Changing a nanobody against glycine cleavage H-protein

The target is the glycine cleavage H-protein from Aerococcus.

Target sequence: MEKVYTDNGLWLTQTADKQVIIGLSKAGQEEFGDISFINYLVDQDLVAGEAFVSIEAEKAVTDILAPLSGKLVGKNEKAEGTPTDLNSDKDNLNWLVAVEPSSAFDPTTFKPEETK

Starting nanobody, numbered sequentially along the chain: QVQLVESGGGSVQAGGSLRLSCAASGKIGSMNALGWFRQAPGKEREGVAALRTSSGSTYYADSVKGRFTVSLDNAKNTVYLQMNSLKPEDTALYYCAAVKLSGVDPADPEFYDYWGQGTQVTVSA

The two are predicted to dock like this:
């Protein structure tokens, strides 16, 4: 599935088995700069509009808001130990969470291309 | 670190069956997902079937659903692909793949870290 994007620097993709992976888009990486620390603020659930992760980076310390609601099924544990993975151009490094969404994923509510 | 080795490929007539095996050198149960991919000449590598080890849930491509079954034998450190009702369109080099992290699209080869060398399956009309 192709990626869709948020205004706050995230990409989303629906997996073939209907999970959603959420990661740090190129626009988000450019906005924050080099990332030195990541702290997950949730353990079990994402709630749309509530912060789910805090990023300490060169240009800011930012709490990032969840773009959808669902059950958290994975965190990027490797990035917790190696936060610079989040600055990579590779999806399997710059992802943040995997989610089972609470309602069917609708990519049309997100941007088809990055802006910024 | 894990090394993956596929076996069980070969030639078969349409309607026949084959069982592919993927033996792992490291503990395969430590992986989050295990997948089978295939690549026909002149085509892109495509996801065929996958298994998430923690939930036991499976994924199948629409083209193989109902005909192929992925399974894991943790004790033998081996993942299998049972392929029934084979068609000439199933002719391809079949790869076993694995990934440790949970942020994976089971159908997308770019998410997988460990790969076997592949085993050829040829299905005659």
């Amino acid at each position: 599935m192709e990626k869709v994007y948020t205004d706050n620097g995230l990409w989303l993709t629906q997996t073939a088995d209907k999970q959603v992976i959420i990661g740090l888009s190129k626009a988000g990486q450019e906005e924050f700069g080099d990332i030195s620390f990541i702290n997950y603020l949730v353990d079990q659930d994402l709630v749309a509009g509530e912060a789910f992760v805090s990023i300490e980076a060169e240009k800011a310390v930012t709490d990032i808001l969840a773009p959808l609601s669902g059950k958290l099924v994975g965190k990027n544990e490797k990035a917790e130990g190696t936060p610079t993975d989040l600055n990579s151009d590779k999806d399997n490094l710059n992802w943040l969470v995997a989610v089972e969404p609470s309602s069917a994923f609708d990519p049309t509510t997100f941007k088809p291309e990055e802006t910024k | 670190q894990v090394q993956l080795v596929e076996s069980g490929g070969g030639s078969v007539q349409a309607g026949g069956s084959l069982r592919l095996s993927c033996a792992a050198s490291g503990k395969i149960g430590s992986m989050n997902a295990l997948g089978w991919f295939r690549q026909a000449p002149g085509k892109e590598r495509e996801g065929v079937a996958a298994l998430r080890t923690s939930s036991g849930s499976t994924y199948y491509a629409d083209s193989v659903k109902g005909r192929f079954t992925v399974s894991l034998d943790n004790a033998k450190n081996t993942v299998y692909l049972q392929m029934n009702s084979l068609k000439p369109e199933d002719t391809a080099l079949y790869y076993c793949a694995a990934v440790k992290l949970s942020g994976v699209d089971p159908a997308d080869p770019e998410f997988y870290d460990y790969w076997g060398q592949g085993t050829q399956v040829t299905v005659s009309a």

All structures and binding effects described here are computed predictions, not measurements.

Q: The binder's F111, in CDR3, rests against target residues I21, D91 and N92. What does F111R do?

A: It is disfavored by the calculation, so the starting design remains the parent sequence. No reliable binding pose emerges. Although target D91 offers an opposite charge, the patch around I21 probably prefers an aromatic ring.

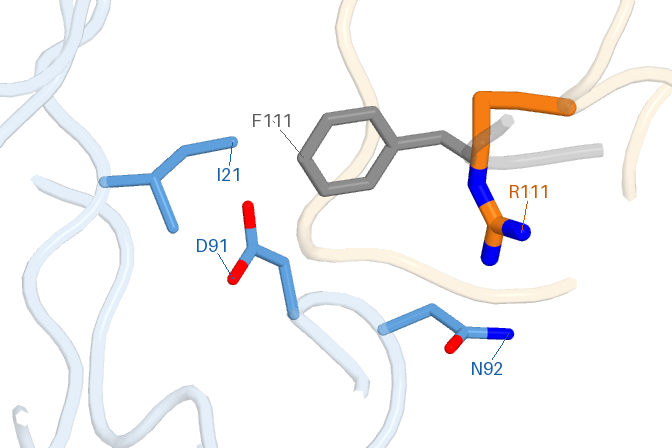
F111R, with the old side chain in gray, the new one in orange, and target I21, D91 and N92 in blue. These views use one predicted model apiece and draw its polar contacts as dashes; some don't hold up in repeat predictions, and the text doesn't count them.

Q: The binder's A107, also in CDR3, just grazes target A16. How does A107D fare?

A: Predicted binding is sharply reduced, and the change is dropped. The binder's placement becomes uncertain, perhaps because the new carboxylate sits too near the target's acidic D17.

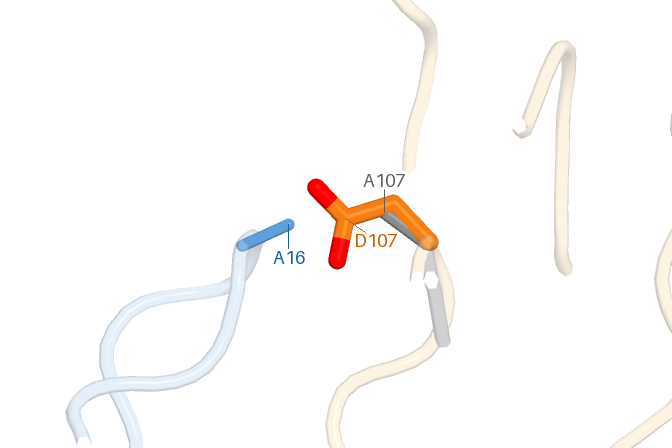
A107D overlaid on the parent pose, beside target A16.

Q: L101 in CDR3 lies against target K78 and W95. What about L101M?

A: This step scores above the parent sequence and replaces it. Methionine keeps the contact with target W95 and trades K78 for N92. Its unbranched, flexible chain may settle more easily beside the tryptophan.

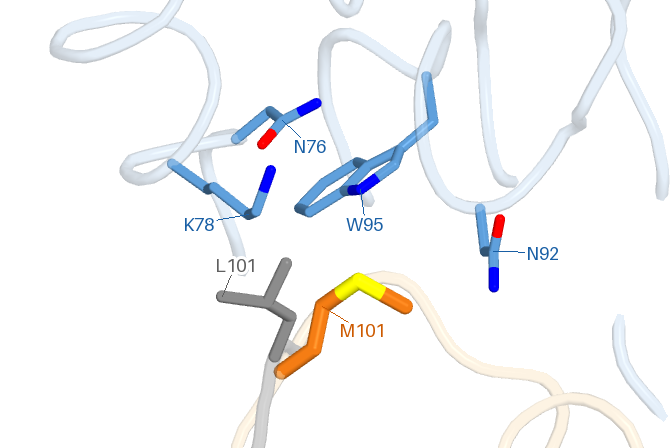
L101M among target N76, K78, N92 and W95.

Q: P106 in CDR3 contacts D17 in a target loop. What follows from P106H?

A: It is expected to hurt badly, and proline stays. With no dependable pose, the cause is unclear; in this parent sequence, proline's rigidity may help shape CDR3.

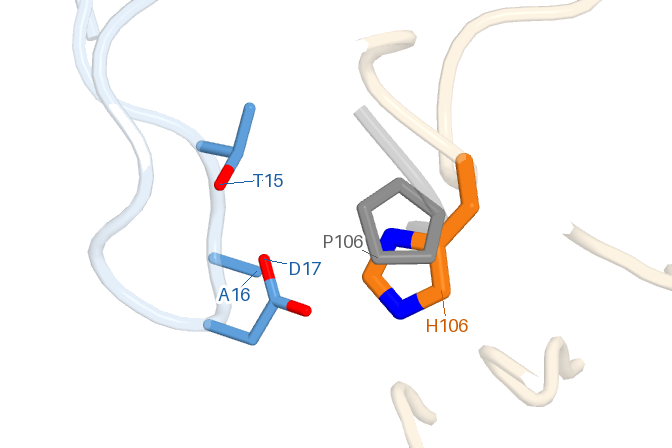
P106H near target T15, A16 and D17.

Q: In CDR3, D105 contacts target T15 and hydrogen-bonds to the backbone of A16, while P106 meets target D17 and E110 brushes target N92. What happens with D105S, P106Y and E110D together?

A: The trio scores far below the parent sequence and is set aside. The complex cannot be modelled with confidence, and this step cannot divide the blame among the changes.

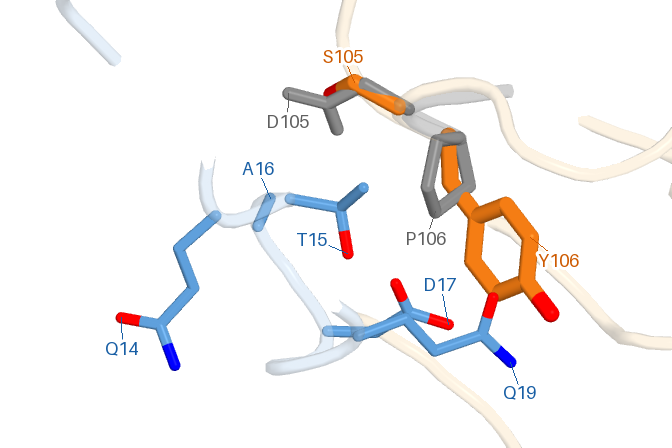
D105S and P106Y overlaid on the parent pose, with target T15, A16 and D17.

Q: And P106Y alone, replacing the proline that touches target D17?

A: It is predicted to diminish binding greatly and is not kept. No clear pose results. As with histidine, this version of the binder may struggle to accommodate an aromatic ring here.

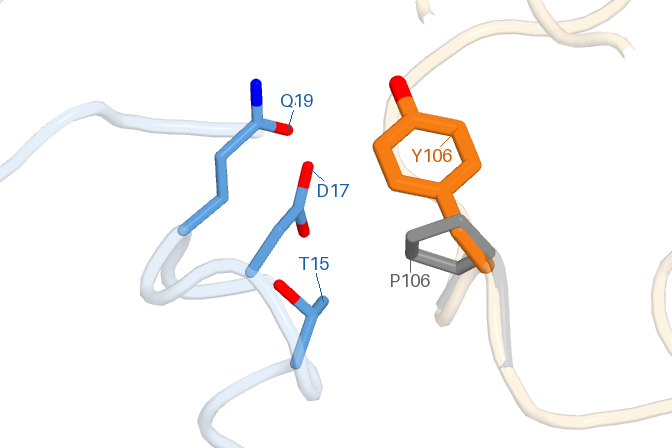
P106Y overlaid on the parent pose, with target T15, D17 and Q19.

Q: The binder's D105 touches target T15 and bonds to the A16 backbone. How does D105V compare?

A: The calculation strongly disfavors it, so aspartate stays. The pose is unresolved, but valine's side chain cannot hydrogen-bond, and its nonpolar branches plausibly suit this stretch of exposed backbone poorly.

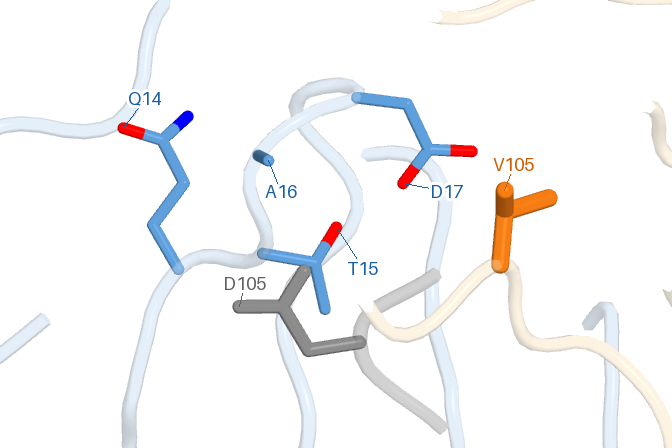
D105V overlaid on the parent pose, along target Q14, T15, A16 and D17.

Q: M31 in CDR1 has no lasting target contact. In CDR3, M101 meets target N92 and W95, and S102 skims target Q19, V73, G74, K75, W95 and A98. What comes of M31A, M101F and S102T?

A: Predicted binding is much reduced, and none is retained. There is no trustworthy pose to inspect. Extra bulk could crowd CDR3, or alanine could leave CDR1 less supported.

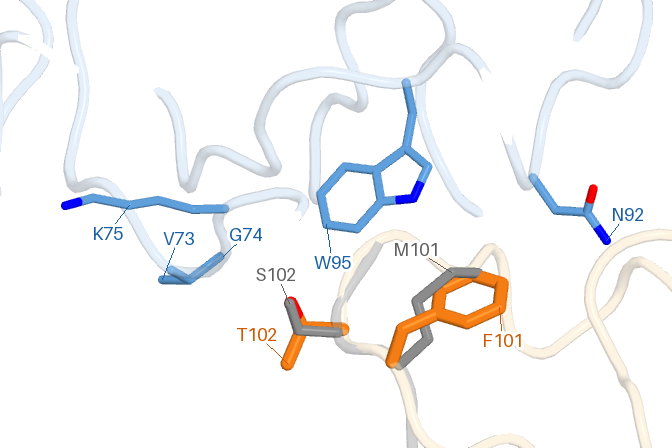
S102T and M101F with target V73, G74, K75, N92 and W95.

Q: The binder's M101 sits against target N92 and W95. What does the polar change M101Q bring?

A: It is predicted to boost binding and enters the parent sequence. Glutamine both lies against target W95 and hydrogen-bonds to it, while binder E110 gains a backbone hydrogen bond to target N92. A slender chain with a polar tip seems to suit tryptophan, which offers a flat face and an NH donor.

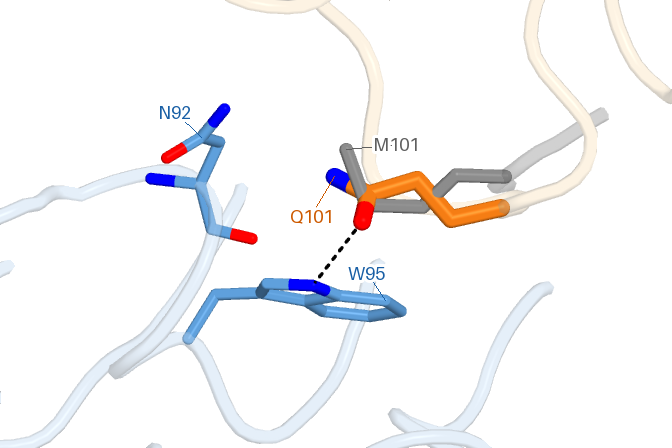
M101Q beside target N92 and W95.

Q: With Q101 in place, the binder's P106 still touches target D17. How does P106Y do here?

A: It scores far below the parent sequence, which stands. Again no convincing pose appears, so glutamine at 101 is evidently not enough to accommodate the tyrosine.

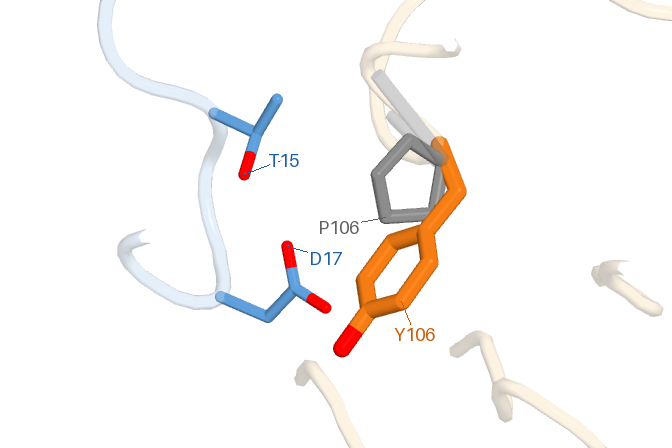
P106Y near target T15 and D17.

Q: S54 in CDR2 makes no consistent target contact, binder P106 meets target D17, and binder F111 now touches target I21 and N92. What about S54G, P106Y and F111W together?

A: Predicted binding is improved, and all three join the parent sequence. W111 spreads across target W11, I21, D91, N92 and W95, Y106 contacts target D17, and G54 remains without a steady partner. Binder R52 and S57 now press against target D17, and binder S102 hydrogen-bonds to the target's K75 backbone, though D105 loses its bond to target A16.

Tryptophan's broader ring is a plausible contributor, but no step isolates it. Notice that a tyrosine disfavored alone is tolerated in this company.

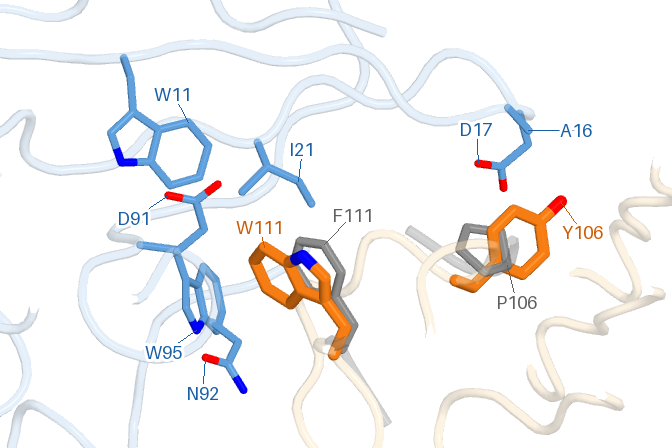
F111W and P106Y with target W11, D17, I21, D91, N92 and W95.

Q: Y59 in CDR2 leans on target A16. What does removing its hydroxyl with Y59F do?

A: Predicted binding is essentially unchanged, and tyrosine stays. Phenylalanine makes the same contact, suggesting that the ring does the work.

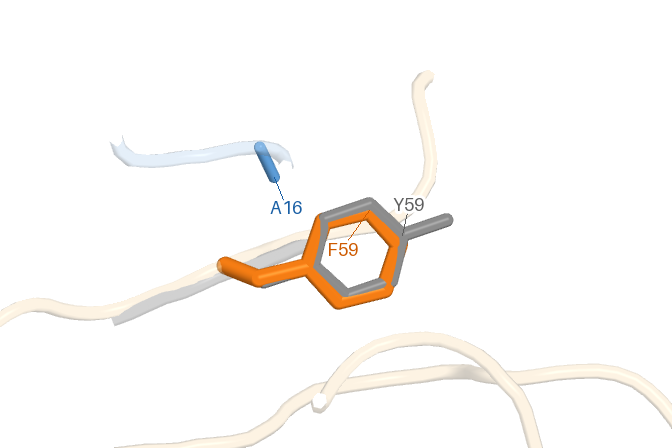
Y59F beside target A16.

Q: The binder's Y59 touches target A16, its Q101 bonds to target W95, and its G103 in CDR3 lightly brushes target I21, W95 and A98. How do Y59R, Q101M and G103V fare?

A: They are expected to hurt severely and are discarded. No reliable pose is found. Methionine has already scored below glutamine at 101, but losing the ring at 59 or crowding position 103 may also matter.

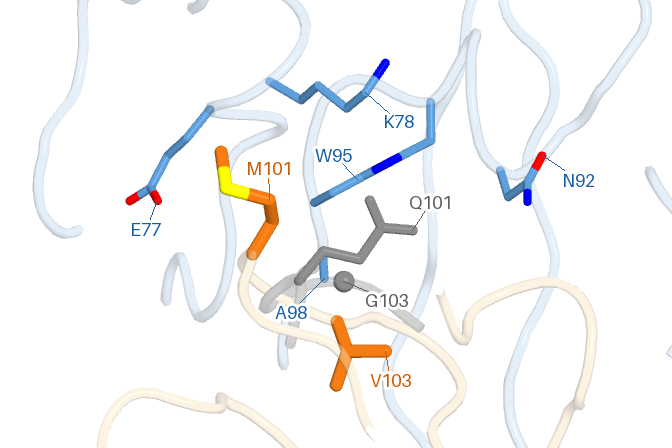
Q101M and G103V with target E77, K78, N92, W95 and A98.

Q: In CDR3, S102 bonds to the target's K75 backbone, Y106 meets target D17, and D108 has no regular partner on the target. What results from S102G, Y106P and D108N?

A: The variant scores about level with the parent sequence, which is retained. G102 loses the bond and only grazes target W95 and A98, P106 touches target D17, and N108 stays unengaged. Binder R52 and S57 lose their packing against target D17, while D105 regains its bond to target A16. The gains and losses may cancel.

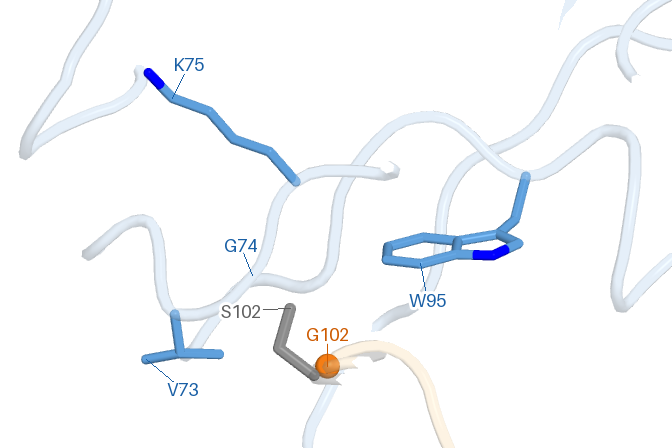
S102G near target V73, G74, K75 and W95.

Q: S57 in CDR2 sits against target D17. What is the effect of S57Y?

A: It is heavily disfavored by the calculation, so serine stays. The tyrosine still touches target D17, and binder Y106 gains a hydrogen bond to that residue. However, binder R52 loses its packing there and its hydrogen bond to target Q19, suggesting that the bulky ring displaces the arginine.

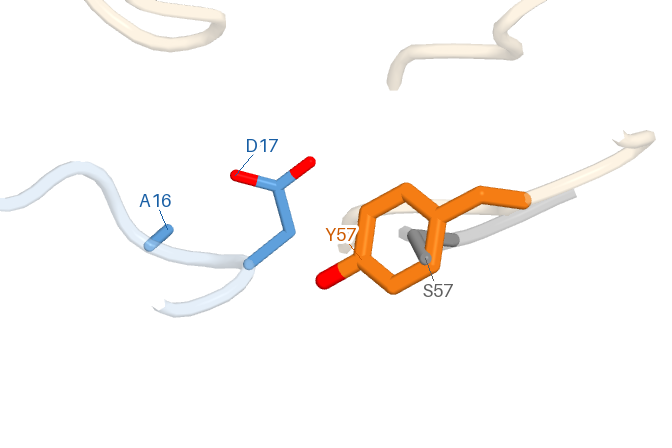
S57Y beside target A16 and D17.

The best design comes from step 11 and carries S54G, L101Q, P106Y and F111W. It scores far above the start, with a confidently predicted interface.

Final sequence: QVQLVESGGGSVQAGGSLRLSCAASGKIGSMNALGWFRQAPGKEREGVAALRTGSGSTYYADSVKGRFTVSLDNAKNTVYLQMNSLKPEDTALYYCAAVKQSGVDYADPEWYDYWGQGTQVTVSA

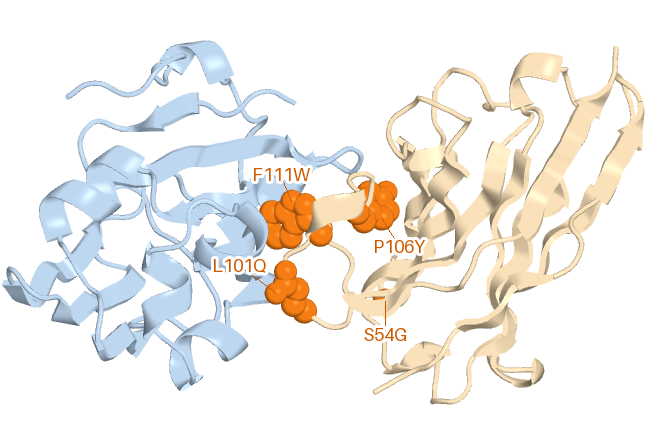
The whole final complex, with the target in pale blue, the binder in pale orange, and side chains that differ from the start as orange spheres.

The predictions favor a binder that holds two neighboring parts of this target. Around target I21, N92 and W95, they favor an aromatic residue at binder position 111, tryptophan in the best design, and a slender hydrogen-bonding glutamine at 101. Binder E110 and S102 add hydrogen bonds involving backbone, although the latter appears dispensable in some combinations.

Along target T15 to Q19, the favored binder uses R52 for a salt bridge to target D17 and a hydrogen bond to Q19. It keeps a small residue at 57, an aromatic ring at 59 and aspartate at 105. Position 106 depends on context: proline is tolerated in several backgrounds, whereas tyrosine succeeds only alongside S54G and F111W.

The calculations argue against arginine at 111, aspartate at 107, valine at 105, tyrosine at 57, and swapping P106 for an aromatic residue on its own.